Biochemist: What is the target, and where does the binder sit?

Structural biologist: It is a DUF6883 domain-containing protein from Chloroflexota, possibly just one domain of it. The binder, a nanobody, is modelled against a set of strands and their neighbouring loops.

Biochemist: Here is the target sequence: MMDSAGGDAMKLPNAENARIEPAKITNYLLSLDSERGRSKAKFFMEFGFHREEWQRLMNTLLVHGGNHDVTRVIETQHGTKFTVEGAIQTPDGRNPLVRTVWMIYHGSDVPWLITAHPRRR

The nanobody starts as: DVQLVESGGGLVQPGGSLRLSCAASGRTFSRYLMGWFRQAPGKEREFVVAISRSGVIYDAVSLEGRFTISRDNAKNTVYLQINSLRPEDTAVYYCASGPKGRYLPRRMRESMEYWGQGTLVTVSS

The predicted pose of the binder on its target:
Amino acid sequence: MMDSAGGDAMKLPNAENARIEPAKITNYLLSLDSERGRSKAKFFMEFGFHREEWQRLMNTLLVHGGNHDVTRVIETQHGTKFTVEGAIQTPDGRNPLVRTVWMIYHGSDVPWLITAHPRRR
Amino acid sequence: DVQLVESGGGLVQPGGSLRLSCAASGRTFSRYLMGWFRQAPGKEREFVVAISRSGVIYDAVSLEGRFTISRDNAKNTVYLQINSLRPEDTAVYYCASGPKGRYLPRRMRESMEYWGQGTLVTVSS
């Protein structure tokens, strides 16, 4: 019964085919050497993620993107951005609220992760 | 059967803020997509922002986050908060409503079934 945008709760389109570049995890979200990503890396590491097991964060973010509701949709010159908000499953079990942002570029139907960060406490 | 009435337009100075309201008649307000469009003199009507019944917000990135939509289902009303007003924001602002539909912001105008008469916002130069 759920319809497209403008109706009831919305999920990330085509979430089952969503992708994350491994470098987004290893060089940004779990990298203390990244100026733009350092605060995010500290956050994810505080909740039990490790660079050695970077695939665990990648898989967790893919699950997050598919399991929670979209809260915002923005049309950009490069494609459509979708914001998804909800708890992530963390190794330490505290499962904080996180926002993931996904882009579906023009000419494609595959969502790609742009960023992830904590959602208010 | 939905009737939309905008209010809150007027003359404002650059850098100021303004809150527009759109009152919707009808007991089915909570089931509709609600949005705001604007039309400056000599230009086509353009999409500003919309909100779904479940609260999903649709934005036009060119507006740089200065436009915030909210809805109050108890009052059958949607609001448009416009901040950091600029002379180029001068336009007639229209409230619009549509049924459940597709989520494509660039096709948002085509999704709208009902339109208000508009409220003029003039930003002094």

Structural biologist: None of these binders has been made or assayed, so every structure and outcome is a prediction. Numbering is sequential along each chain, with no antibody scheme, and residues are the nanobody's unless I assign them to the target. Each mutant is compared with the parent sequence, meaning the best design so far.

Biochemist: What does I57->S do?

Structural biologist: I57, in CDR2, forms backbone hydrogen bonds with target T71 and V73 and rests against target R72. The swap is predicted to destabilize the complex. No reliable pose emerges, but serine probably lacks the nonpolar bulk that supports this pairing.

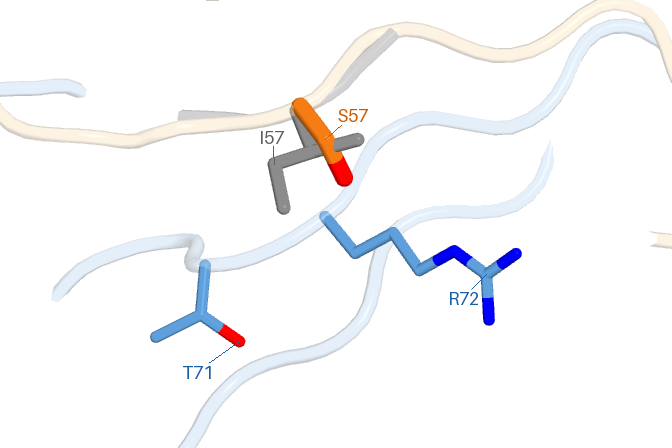
I57->S beside target T71 and R72, with the old side chain gray, the new one orange and target residues blue. Throughout, dashed lines are the polar contacts of just the one model drawn; the discussion ignores those that don't recur across predictions.

Biochemist: How about S54->D, D59->L and K100->N together?

Structural biologist: S54 in CDR2 and K100 in CDR3 only graze the target's N-terminal stretch. D59, in CDR2, makes a salt bridge with target R72 and backbone hydrogen bonds with target V73 and E75. The combination is predicted to be neutral, so the parent sequence stays. L59 keeps the backbone bonds and trades the bridge for packing against target I74, while Y103 loses its packing. Gains and losses may cancel.

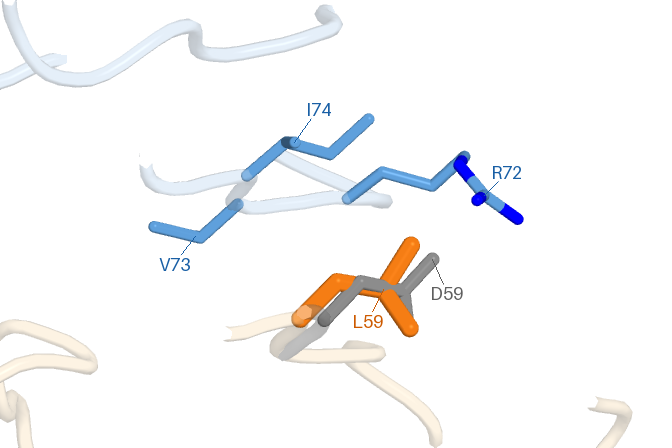
D59->L with target R72, V73 and I74.

Biochemist: And Y58->V?

Structural biologist: Y58, in CDR2, lies against target V73. Valine is predicted to be deleterious. The mutant cannot be placed with confidence, though a short, branched side chain may not reach far enough.

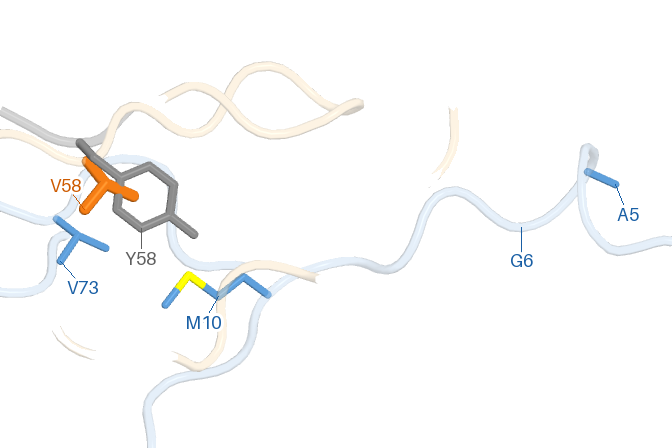
Y58->V near target M10 and V73.

Biochemist: What happens with S52->T, S54->H and G101->Y?

Structural biologist: S52 in CDR2 and G101 in CDR3 have no consistent target contact, and S54 brushes target D8 and A9. This mutant is predicted to destabilize the complex greatly, and has no dependable pose. All three residues grow, so crowding is plausible, but none can be singled out.

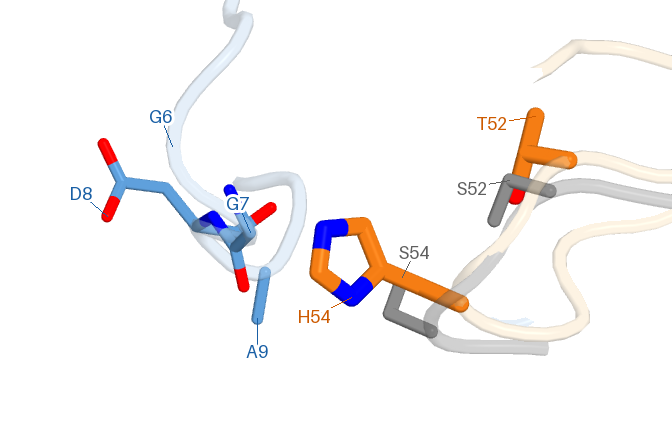
S54->H and S52->T near target G6 through A9.

Biochemist: What about Y58->N, K100->Q and Y103->F?

Structural biologist: Y58 meets target V73, K100 skims the target's N-terminal stretch, and Y103 in CDR3 sits against target M10, P13 and F82. Together the swaps are predicted to be strongly deleterious. The binding mode is uncertain, and their effects cannot be separated.

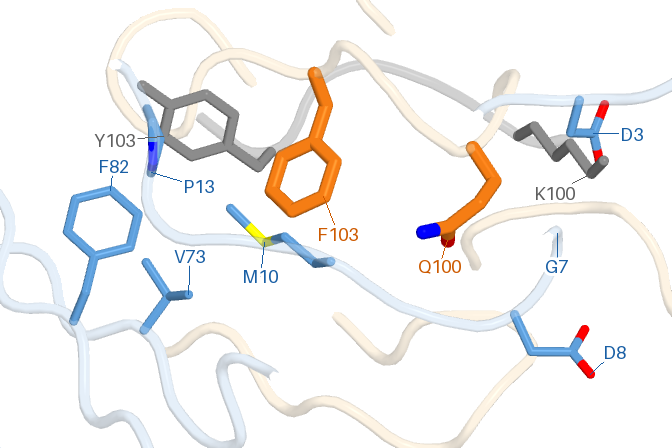
Y103->F and K100->Q with target residues including D8, M10, P13 and F82.

Biochemist: And Y58->H alone?

Structural biologist: Replacing the tyrosine on target V73 with histidine is predicted to be severely destabilizing. There is no trustworthy pose, but a ring alone seems insufficient, perhaps because this one is smaller and more polar.

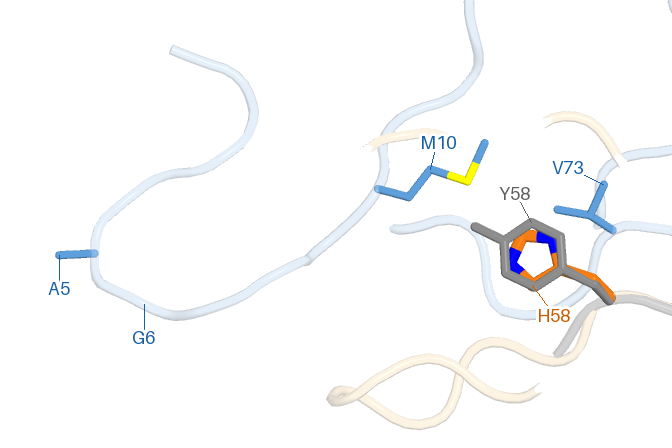
Y58->H beside target M10 and V73.

Biochemist: What does Y58->G give?

Structural biologist: It removes the side chain that covers target V73, and is predicted to be highly deleterious. The placement is again unresolved. Glycine presumably gives up the packing and loosens a backbone that must line up with the target's.

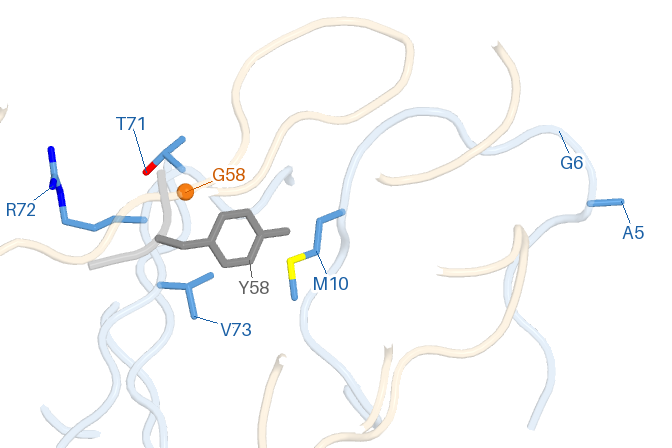
Y58->G with target M10 and T71 through V73.

Biochemist: How does D59->I fare?

Structural biologist: D59 bridges to target R72 and pairs with the backbone of target V73 and E75. The swap is predicted to stabilize the complex, and this mutant becomes the parent sequence. I59 keeps the pairing and packs against target I74. Framework E64 now bridges to target R72 and also touches target I74, although Y103 loses its packing. A β-branched hydrophobic residue probably suits this strand-like position, with E64 taking over the charge pairing.

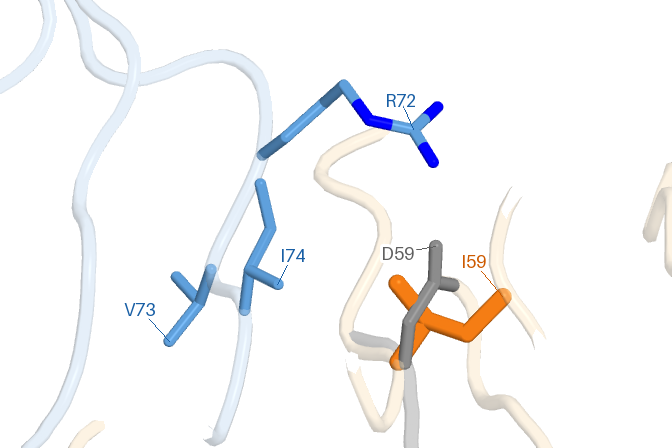
D59->I with target R72, V73 and I74.

Biochemist: On that background, what about I57->L?

Structural biologist: I57 still pairs with target T71 and V73 and leans on target R72. Leucine is predicted to be neutral and is not adopted. It preserves those contacts, though the E64 salt bridge disappears. Similar nonpolar bulk apparently serves about equally well.

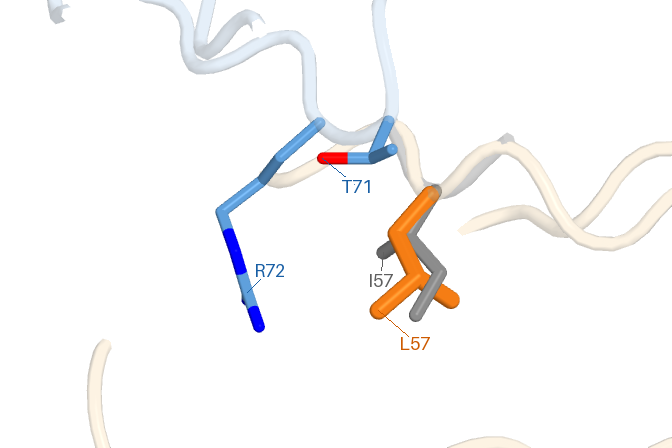
I57->L beside target T71 and R72.

Biochemist: And I57->L with Y58->M and R102->V?

Structural biologist: I57 and Y58 lie along target T71 to V73, while R102 in CDR3 just grazes target S4. This set is predicted to stabilize the complex greatly, and all three swaps join I59 in the parent sequence. The pose shifts. L57 keeps only its backbone bond to target V73, M58 packs on that same valine, and V102 has no lasting contact. Y32 gains a hydrogen bond to the backbone of target D8, F47 meets target E75, and V56 meets target V70. Meanwhile I59 leaves target I74, and P105 leaves target V73. Flexible methionine may let the interface resettle, but losing the arginine could matter too, so no single swap earns the credit.

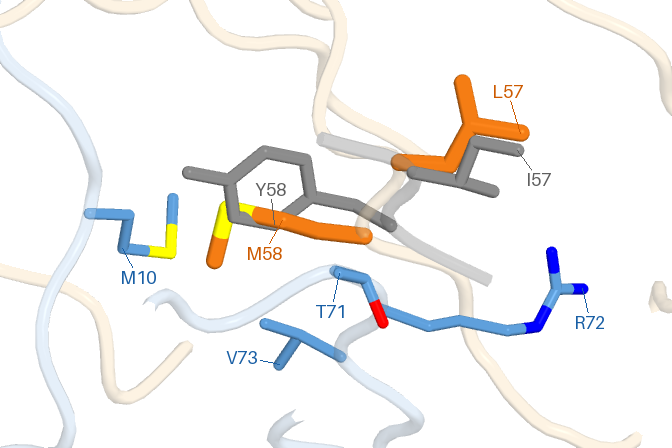
I57->L and Y58->M with target M10, T71, R72 and V73.

Biochemist: What comes of Y32->Q, L33->F and P105->R?

Structural biologist: In CDR1, Y32 hydrogen-bonds to the backbone of target D8 and M10, and L33 lightly touches that methionine. P105, in CDR3, rests on target E75. The mutant is predicted to be strongly deleterious, with no convincing pose. Lost tyrosine contacts, crowding or a less rigid CDR3 could each contribute.

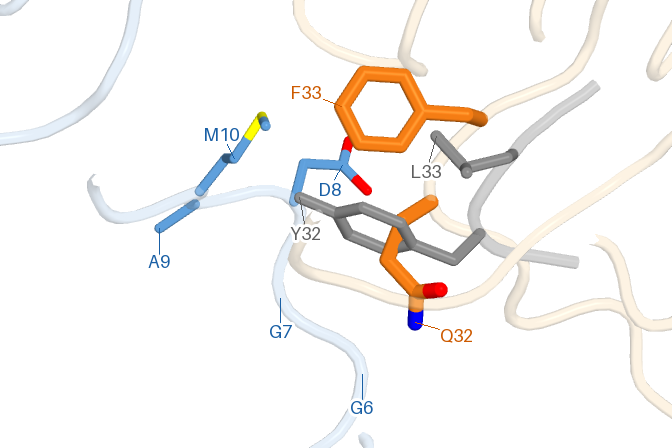
Y32->Q and L33->F near target G6 through M10.

Biochemist: What about the reversal, I59->D?

Structural biologist: I59 pairs through its backbone with target V73 and E75. Restoring aspartate is predicted to destabilize the complex sharply. The pairing persists and the bridge to target R72 returns, but F47 loses target E75, and V61 loses target I74 and E75. That framework packing seems worth more than a salt bridge from this position.

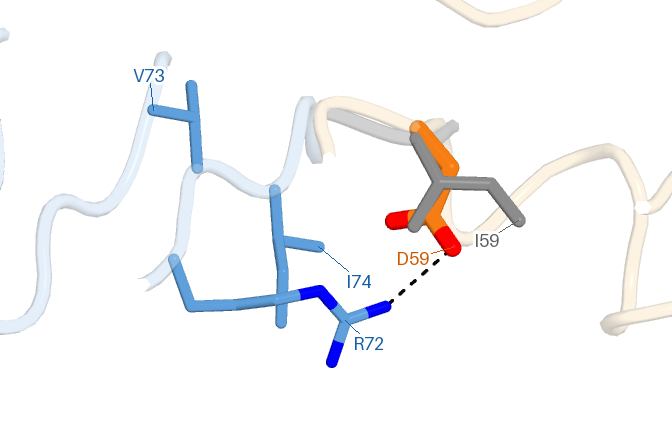
I59->D with target R72, V73 and I74.

Biochemist: And I59->W?

Structural biologist: Here the same backbone-paired isoleucine gives way to tryptophan, which is predicted to be severely deleterious. No pose is well defined. The large ring probably does not fit beside the paired strands.

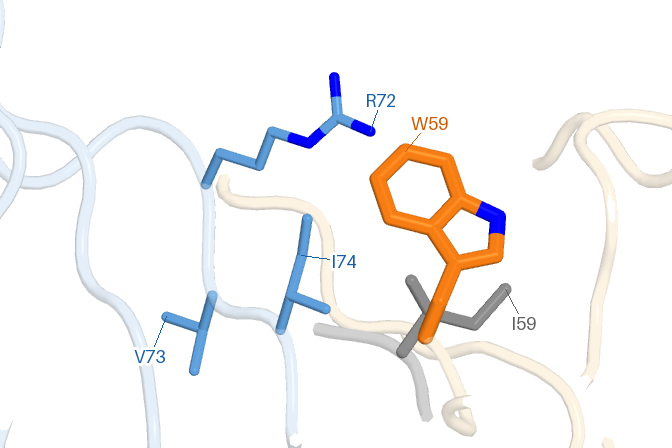
I59->W beside target R72, V73 and I74.

Biochemist: What does M58->L do?

Structural biologist: M58 sits on target V73. Leucine is predicted to be deleterious, even though it touches both target V73 and M10. The contacts don't explain that, although an unbranched chain may fit more comfortably.

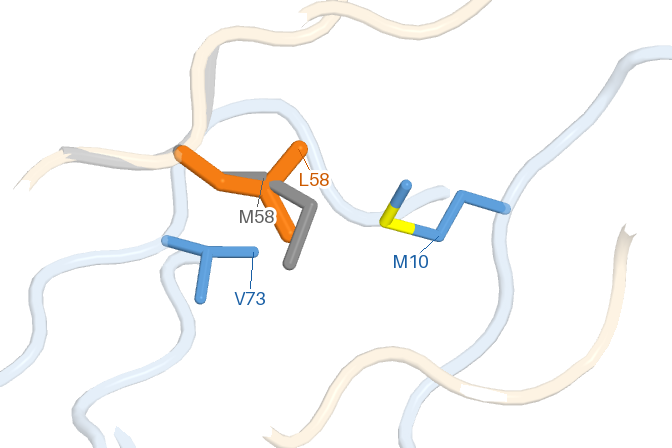
M58->L with target M10 and V73.

Biochemist: How about S54->F?

Structural biologist: S54 makes only glancing contact with target D8. The swap is predicted to destabilize the complex greatly. The nanobody adopts a different pose, with F54 against target H106, suggesting that the parent arrangement accommodates a bulky ring here poorly.

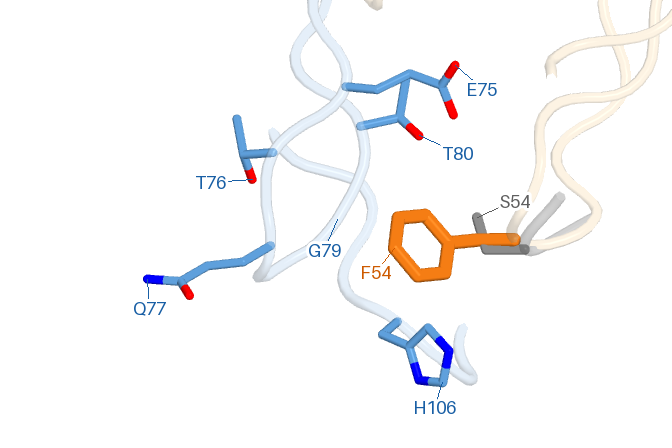
S54->F, with the old binder laid onto the new pose, near target E75, T76, Q77 and H106.

Biochemist: What about R53->S, V56->I and R106->S?

Structural biologist: In CDR2, R53 has no regular partner, while V56 nestles against target M10, V70 and T71. R106, in CDR3, bonds to the backbone of target S108 and forms a salt bridge with target D109. The trio is predicted to be highly deleterious and yields no reliable pose. Serine cannot replace that bridge, and isoleucine may crowd its neighbours, but neither effect is isolated.

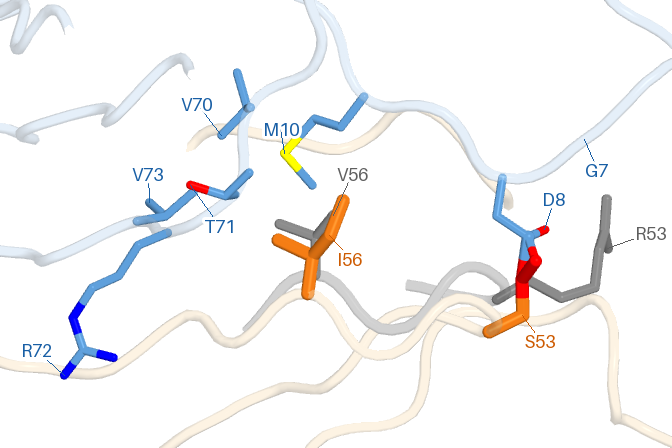
V56->I and R53->S near target D8, M10, V70 and T71.

Biochemist: And S30->T, S52->D and R53->L?

Structural biologist: S30, in CDR1, and R53 lack persistent target contacts, and S52 brushes target M10. These swaps are predicted to destabilize the complex severely. T30 stays clear of the target, D52 still brushes target M10, and L53 grazes target A5 and G6. K100 loses its hydrogen bond to the backbone of target A9. Such small changes hardly explain the size of the effect, though a new negative charge near the acidic N-terminal stretch might contribute.

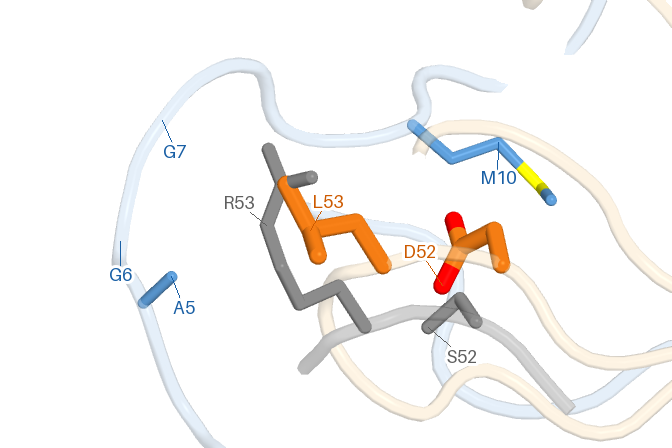
R53->L and S52->D near target A5, G6, G7 and M10.

Biochemist: Which design is best overall?

Structural biologist: The one carrying I57->L, Y58->M, D59->I and R102->V. It is predicted to form a far more stable complex than the starting nanobody, and its interface is modelled with confidence.

Its sequence is: DVQLVESGGGLVQPGGSLRLSCAASGRTFSRYLMGWFRQAPGKEREFVVAISRSGVLMIAVSLEGRFTISRDNAKNTVYLQINSLRPEDTAVYYCASGPKGVYLPRRMRESMEYWGQGTLVTVSS

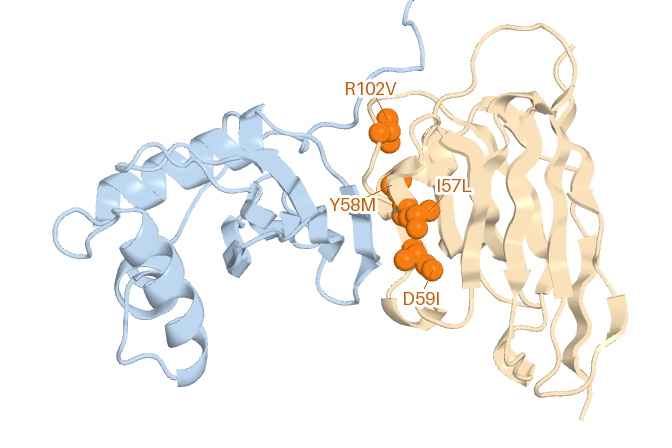
The whole final complex, with the target pale blue, the binder pale orange and side chains that differ from the start as orange spheres.

Biochemist: So what does this target want from a binder?

Structural biologist: The predictions favor backbone pairing with target V73 and E75 through binder positions 57, 59 and 61, lined with nonpolar side chains. That means isoleucine or leucine at 57, methionine over leucine at 58, and isoleucine at 59, with V56, V61 and F47 packing alongside.

Around that core, the best model has Y32 and K100 bonding to the target's N-terminal backbone, Y103 on target M10, P13 and F82, and L104 on target T80, F82 and I104. E64 pairs with target R72, and R106 and R107 with target D109. No single swap isolates these outer contacts, so their individual worth is less certain.

The predictions disfavor serine at 57, small or strongly polar residues at 58, aspartate or tryptophan at 59, and a bulky ring at 54.